# A nanobody at the histidine site of a cupin

A histidine on one of the target's loops marked this site, hydrogen-bonding to the starting nanobody's CDR3 backbone. The target was a cupin domain-containing protein from Alphaproteobacteria. However believable they look, the structures and binding effects here were all computed, never measured.

Target sequence: MAKVIRVSDKSDIQEAPGLDAVAELGIEYGVLAEMPARGLSFAKGRVPSGGTVPMHAGPGDYALFVTAGSGFLTLYNAEGAETDRLRYAPGDLILFPPNSQHGWINDAETDFEWFGVDIAAG

Starting nanobody, the first working design: QVQLVESGGGLVQAGGSLRLSCAASGSISPSARMGWYRQAPGKQRDFLAVIVSDSGIRYADSVKGRFTISRDNAKNTAYLQMNSLKVEDTAVYYCAAEIIGGGGLVYWGQGTQVTVSS

Computed backbone of the complex, before any changes:
């Protein structure tokens, strides 16, 4: 049966798995839905105003759609040096291939918010 | 903070079996993806298997039918049962825990050596 999940409602953000690890990065997020047999998970997330998120990456694909806020996506080379800063804005779709080292700078006075799809390796 | 420790590696003859374990310290959600990867000398790290739940298991074609991933959430541990081992399975084997919804957040173990002799 089809389900409607309201991404923009902050009351739907639940305590995310591994909260201490996410808090260490300065990200808050909640899982909205999962399709584990297909390797898919759907989540929403937030970086508070003024927050920065250090370099990180994962072995799967990740797709992120910006729902609120403007700031910078930081990109890094294999040696860990920052190579680019790309401005994001609401309505942007950002795709992260496996092992894409990146971070965030939310230099705005409002929160950076997104909807994301985690795609498992394999 | 989450730390992953692999164990169970070692030397084994071709055709033999090994069972790798990956014990997690700290709190890992039952919905986190646990995975196994390997890296042979001079090669890139290869995906082998990932598990979220009994219905959320995926394998690389190269190991399907020979390797089995499983998970014991009560012990906070993932396992890789490796059967019918071949010399080309020689590698350092890594455990990974992917935090779902974390924007590519993953924890890696330090690795355990598996050596398959002819």
């Amino acid at each position: 049966m089809a389900k409607v999940i309201r991404v923009s409602d902050k009351s739907d953000i639940q305590e995310a798995p591994g909260l201490d690890a996410v808090a260490e990065l300065g990200i808050e997020y909640g899982v909205l839905a999962e399709m584990p047999a297909r390797g898919l998970s759907f989540a929403k997330g937030r970086v508070p105003s003024g927050g920065t998120v250090p370099m990180h990456a994962g072995p799967g694909d990740y797709a992120l759609f910006v729902t609120a806020g403007s700031g910078f996506l930081t990109l890094y080379n294999a040696e860990g040096a920052e190579t680019d800063r790309l401005r994001y804005a609401p309505g942007d779709l950002i795709l992260f291939p496996p092992n894409s080292q990146h971070g965030w700078i939310n230099d705005a006075e409002t929160d950076f918010e997104w909807f994301g799809v985690d795609i498992a390796a394999g | 903070q989450v730390q992953l420790v692999e164990s169970g590696g070692g030397l084994v003859q071709a055709g033999g079996s090994l069972r790798l374990s990956c014990a997690a310290s700290g709190s890992i959600s039952p919905s986190a993806r646990m995975g196994w990867y390997r890296q042979a000398p001079g090669k890139q790290r290869d995906f082998l298997a990932v598990i979220v739940s009994d219905s959320g298991i995926r394998y690389a074609d190269s190991v399907k039918g020979r390797f089995t991933i499983s998970r014991d959430n009560a012990k906070n541990t993932a396992y890789l049962q490796m059967n019918s081992l071949k010399v080309e399975d020689t590698a350092v084997y890594y455990c990974a825990a992917e935090i779902i919804g974390g924007g590519g957040l993953v924890y890696w173990g330090q690795g355990t050596q598996v050596t398959v002799s002819s």

Numbering runs sequentially along each chain, without an antibody scheme. Every swap was in the binder, and each round was compared with the working design.

## CDR3 and its neighbouring loops

Round 1 combined G56M, I99L and L105Q. Gly56 had grazed target Pro36 and Ala37, Ile99 lay against target Tyr29, and Leu105 against target Val22 and Leu25. Predicted binding was much weaker, and no reliable pose emerged. Glutamine may have suited that greasy patch poorly, but three swaps shared the blame.

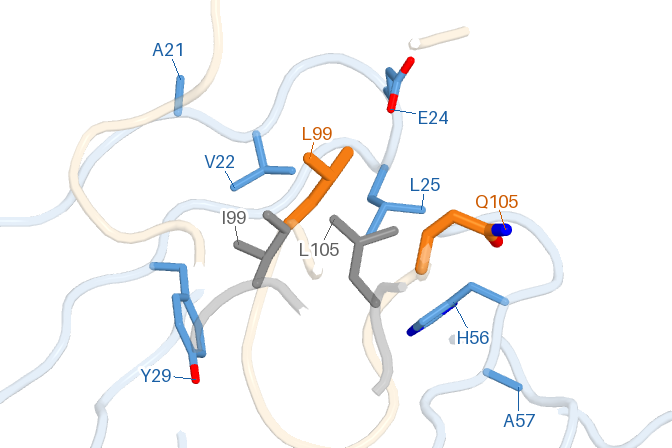
L105Q and I99L near target Val22, Leu25 and Tyr29, with old side chains gray, new ones orange and target residues blue. Throughout, dashed lines are the polar contacts of just the one model drawn; the description keeps to bonds found in a majority of the models.

Round 2 changed the same two CDR3 contacts with I99R and L105I. The variant was inferior by the score and could not be placed with confidence. Putting a charge where isoleucine had met an aromatic ring was one possible cost.

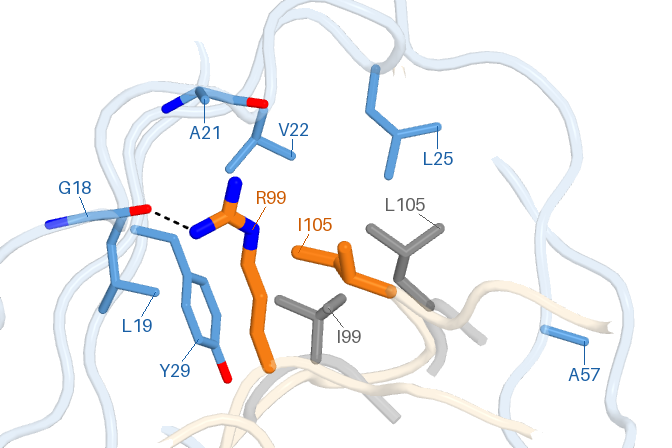
L105I and I99R near target Val22, Leu25 and Tyr29.

Round 3 tried S29N, R33L and G103P. Ser29 had no lasting contact. Arg33 hydrogen-bonded to target Ser41 and the backbones of Gly39 and Asp118, while the Gly103 backbone bonded to target His56 and His102. The swaps were expected to reduce affinity sharply. The pose was uncertain, though leucine lacks arginine's hydrogen-bond donors and proline has no backbone NH.

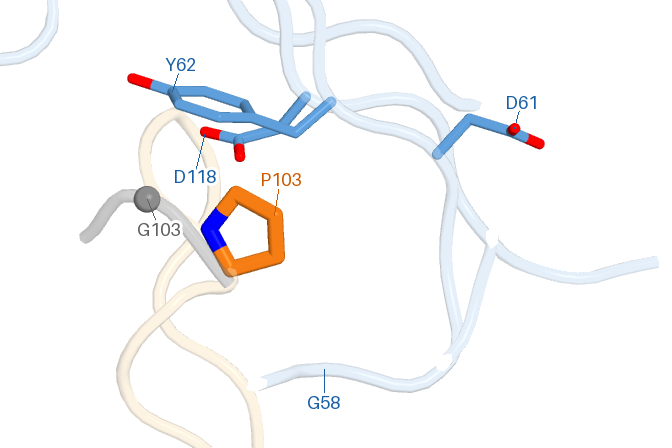
G103P, laid onto the earlier pose, near target Gly58, Tyr62 and Asp118.

In round 4, S55R replaced a serine that brushed target Pro36, while I99K and L105F altered the contacts with target Tyr29, Val22 and Leu25. This variant was predicted to bind far more weakly. Without a dependable model, any crowding by the larger residues remained a guess.

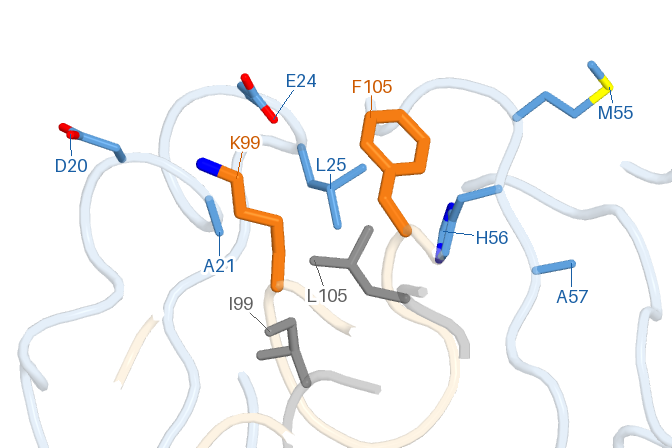
L105F and I99K near target Ala21, Leu25 and His56.

Round 5 paired R58K with L105I. Binder Arg58 had bonded to the backbone of target Gly122, and Leu105 covered target Val22 and Leu25. The pair was predicted to destabilize the complex and gave no convincing pose. Both swaps were conservative, so reach and shape may have mattered.

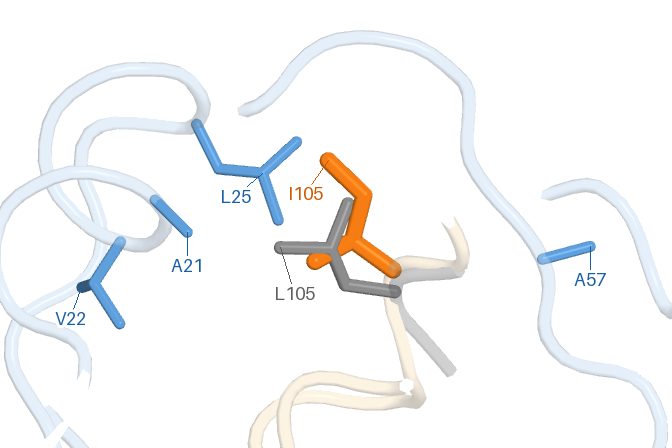
L105I near target Ala21, Val22 and Leu25.

Round 6 brought G104L and Y107N. Gly104 had paired backbone to backbone with target Gly58, and Tyr107 skimmed target Glu24. By the score, the result was far inferior. No pose was trustworthy, but a backbone approach that close plausibly left little room for leucine.

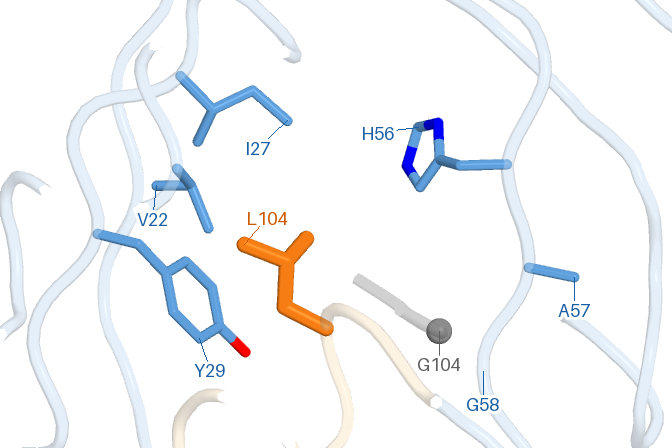
G104L near target His56, Ala57 and Gly58.

Round 7 tested R33I and E98Q, replacing the arginine bonded around target Ser41 and Asp118 and a glutamate resting on target Pro59. Predicted binding weakened greatly, and the placement was unresolved. Isoleucine, like leucine earlier, may have been too small to compensate for the lost bonds.

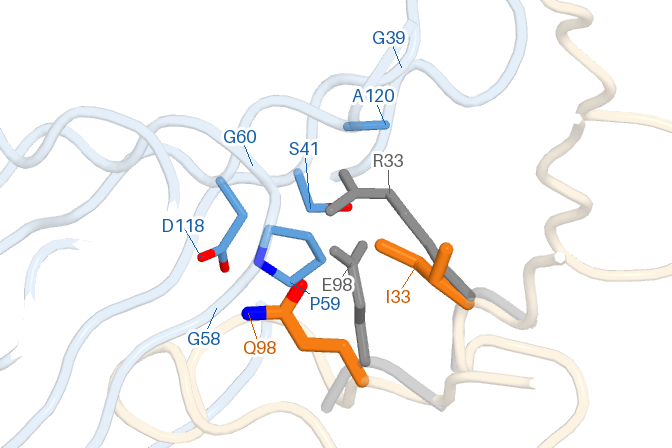
R33I and E98Q, laid onto the earlier pose, near target Ser41, Pro59 and Asp118.

## The glycine-rich stretch of CDR3

Round 8 introduced G56S, I100V and G102V. Gly56 had grazed target Pro36, Ile100 leaned on target Val31 and Ser41, and Gly102 lightly met target Ile27, Tyr29 and His56. The set was expected to reduce affinity. Ser56 settled against target Pro36, Val100 against Ser41 and Asp118, and Val102 against Leu25, Ile27 and Tyr29. However, binder Gly103 and Gly104 lost their backbone bonds to the target, which perhaps outweighed the added packing.

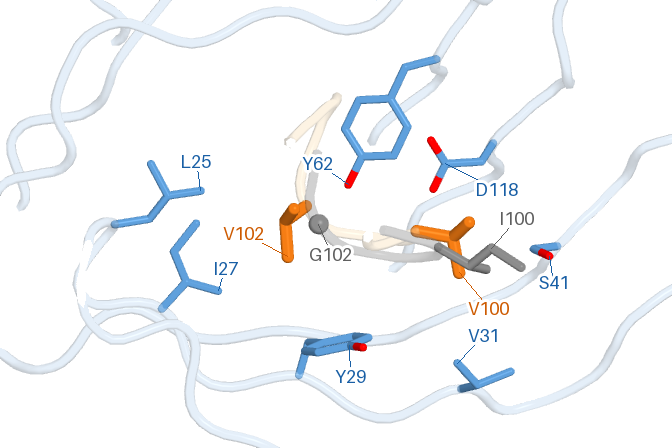
G102V and I100V near target Ile27, Tyr29 and Ser41.

Round 9 made S29Y, G103S and V106R. Ser29 had no regular partner, Gly103 bonded to the two target histidines, and Val106 sat on target Gly58 and Pro59. The swaps were predicted to destabilize the complex severely, leaving no credible pose. A long, charged arginine may have fitted poorly against the proline.

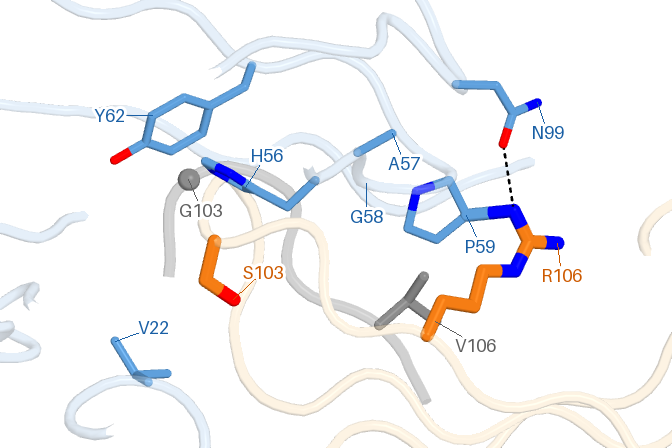
G103S and V106R near target His56, Gly58 and Pro59.

Round 10 revisited I100V and G102V, at the contacts around target Val31 and Tyr29, and added G103D at the glycine bonded to the target histidines. This variant was predicted to bind far more tightly and became the working design.

Asp103 hydrogen-bonded to target His56, His102 and Trp104, and nestled against Tyr62 and Trp114. Val102 covered target Ile27 and Tyr29, Val100 made only light contact, and binder Arg33 gained a salt bridge to target Asp118. A carboxylate can accept bonds from histidine and tryptophan NH groups, so it probably suited this pocket. Round 8, with the same valines, pointed toward the aspartate too, although that variant also differed by G56S.

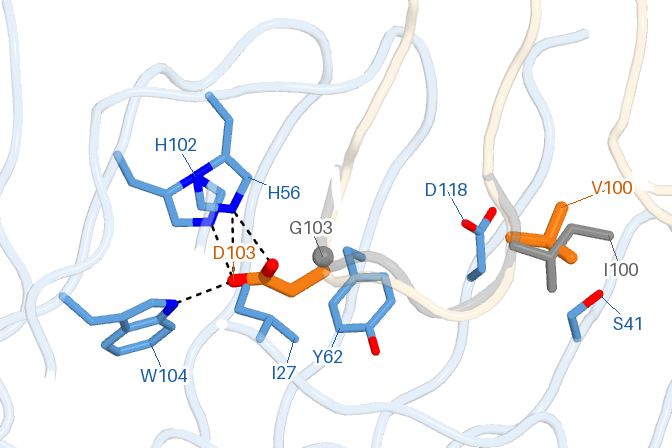
G103D and I100V near target His56, Tyr62, His102 and Trp104.

## Around target Asp118, Pro36 and Leu25

Round 11 combined R33W and L105H. Arg33 had held the salt bridge and touched target Ala120, while Leu105 now rested on target Ala21 and Leu25. Predicted binding was much weaker. Trp33 kept only the Ala120 contact, His105 met target Leu25 and His56, and the pose shifted, separating Asp103 from target Trp114. The salt bridge had apparently gone without an adequate replacement.

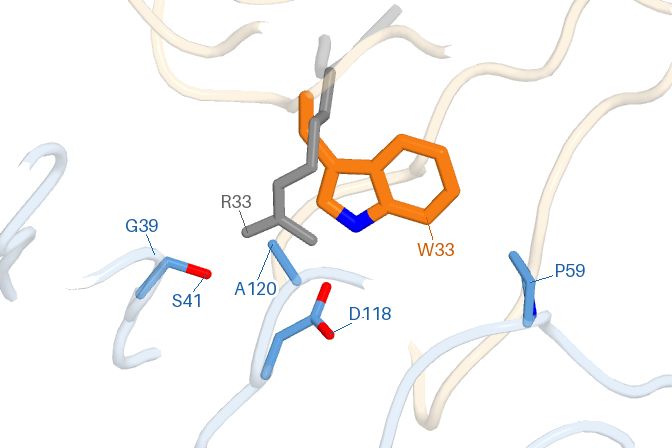
R33W near target Ser41, Asp118 and Ala120.

Round 12 tried E98D and I99L. Glu98 lay on target Pro59, near the like charge of Asp118, and Ile99 just reached target Tyr29 and Asp118. The variant was far inferior by the score. No firm pose was available to explain so large a loss from such mild swaps.

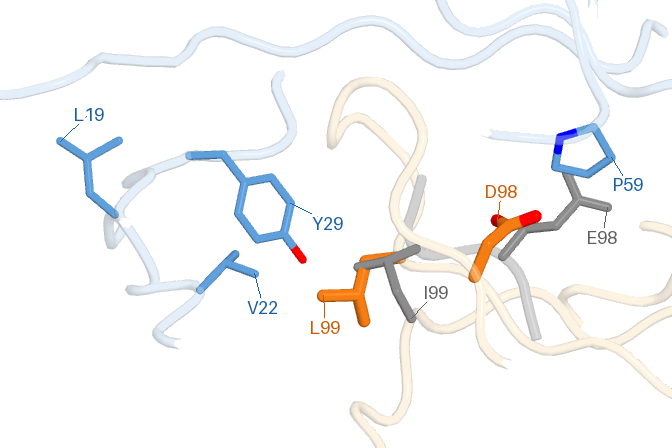
I99L and E98D near target Leu19, Tyr29 and Pro59.

Round 13 made V52I and G56S, at CDR2 residues that had grazed target Glu34 and Pro36 respectively, plus L105H at the contact with target Ala21 and Leu25. Together they were expected to enhance affinity, and all three entered the working design.

Ile52 reached target Pro36 and Ala120, and Ser56 bonded to the Pro36 backbone. His105 bonded to target Glu24 while staying against Leu25. These closer contacts plausibly helped, but no swap was isolated, and both G56S and L105H had appeared in losing combinations.

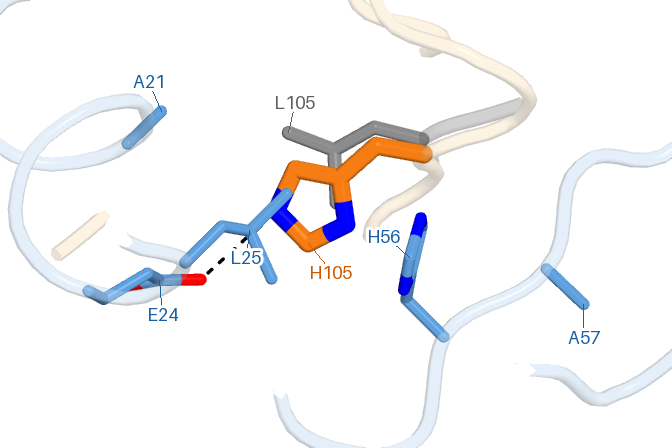
L105H near target Ala21, Glu24 and Leu25.

Round 14 joined S31N, at a serine with no consistent target contact, to R33W, at the arginine bonded to target Ser41 and Asp118. The pair was predicted to destabilize the complex greatly. The pose was too uncertain to show whether the lost bonds or the asparagine was responsible.

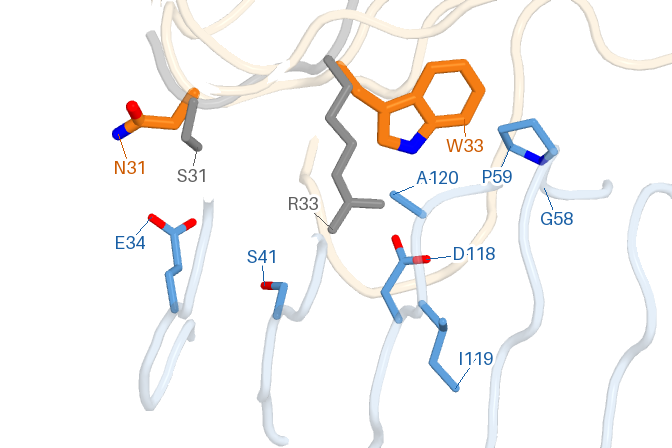
R33W and S31N near target Ser41, Asp118 and Ala120.

Round 15 replaced the same two residues using S31N and R33Y. The variant was predicted to bind more weakly. Asn31 found no stable partner, Tyr33 touched only target Ala120, and binder Gly101 lost its backbone bonds to target Tyr62 and Asp118. The ring seemingly covered too little surface to repay those losses.

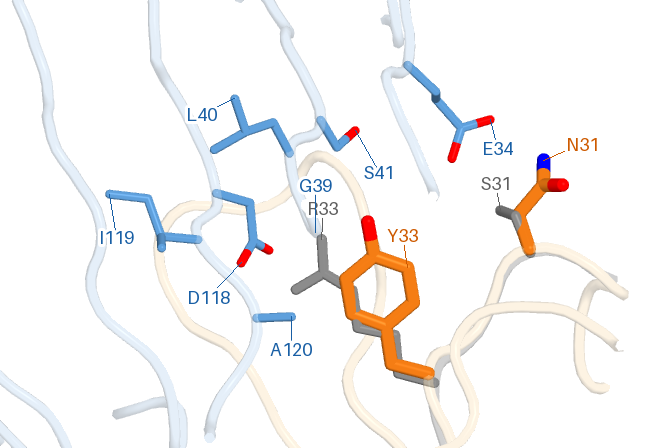
R33Y and S31N near target Ser41, Asp118 and Ala120.

Round 16 restored three starting residues with S56G, D103G and H105L. Ser56 had bonded to target Pro36, Asp103 to the histidine and tryptophan pocket, and His105 to target Glu24. Predicted binding became far weaker. Leu105 still packed against target Glu24 and Leu25, but both glycines made only faint contact, and the Arg33 salt bridge disappeared. Emptying the pocket was probably the main cost, though it was not tested alone.

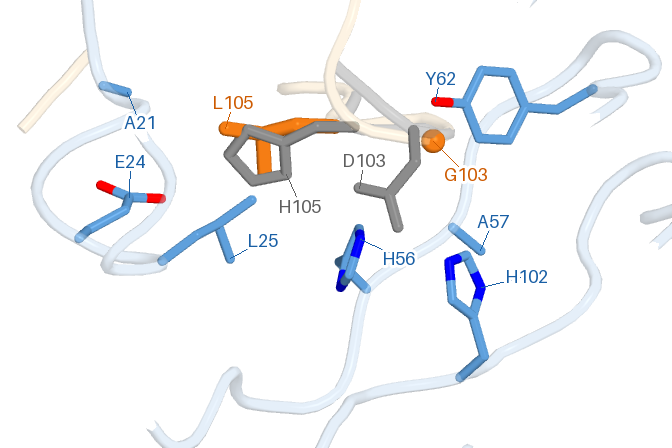
D103G and H105L near target Leu25, His56 and His102.

Round 17 paired R33W with V106A. Arg33 had bonded to target Ser41 and Asp118, while Val106 covered target Gly58 and Pro59 and paired with the Ala57 backbone. The variant was superior by the score, and both swaps were kept.

This time Trp33 spread across target Gly39, Leu40, Ser41, Asp118, Ile119 and Ala120. Ala106 retained the backbone bond and the Pro59 contact. Broad packing apparently compensated for the salt bridge. Since R33W had lost in rounds 11 and 14, its value seemed to depend on context. The smaller alanine may have let the ring settle, but that was unproven.

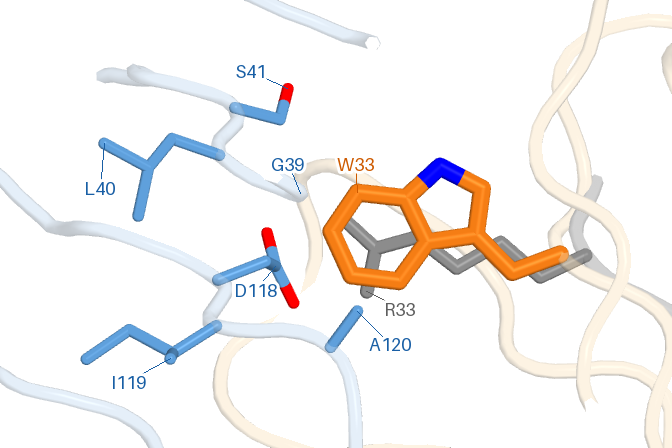
R33W near target Gly39, Leu40, Ser41, Asp118, Ile119 and Ala120.

## The whole interface

The round 17 design was the best overall, with a confidently modelled interface and much stronger predicted binding than the start. It carried R33W, V52I, G56S, I100V, G102V, G103D, L105H and V106A.

Final sequence: QVQLVESGGGLVQAGGSLRLSCAASGSISPSAWMGWYRQAPGKQRDFLAVIISDSSIRYADSVKGRFTISRDNAKNTAYLQMNSLKVEDTAVYYCAAEIVGVDGHAYWGQGTQVTVSS

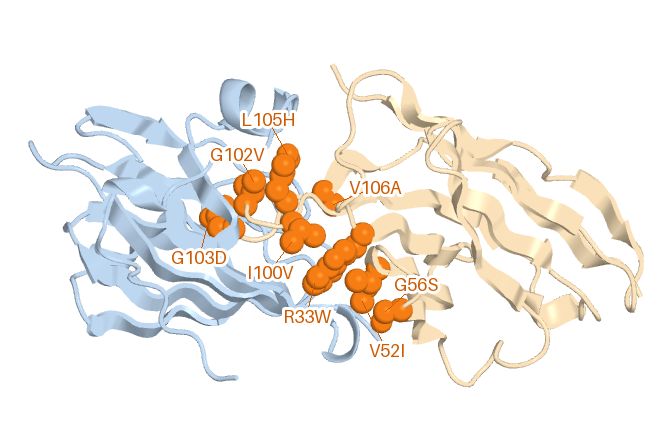
The final complex, with the target pale blue, the binder pale orange and side chains that differ from the start as orange spheres.

Above all, the predictions favored aspartate at binder position 103, facing target His56, His102 and Trp104. Beside it, they favored valine at 102 against target Ile27 and Tyr29, glycine at 104 for backbone pairing, and a small nonpolar residue at 106 over target Pro59. Histidine suited 105, near target Leu25, although its bond to Glu24 did not persist.

Around target Pro36, the preferred set was isoleucine at binder 52 and a hydrogen-bonding serine at 56. Position 33 needed to engage the surface around target Ser41 and Asp118 fully, through either arginine's bonds or a well-seated tryptophan.

The predictions disfavored variants with aliphatic residues or tyrosine at binder 33, proline or serine at 103, bulk at 104, arginine at 106, or any tested replacement of Glu98 or Ile99. Every swap came with others, so these warnings applied most firmly to the combinations tried.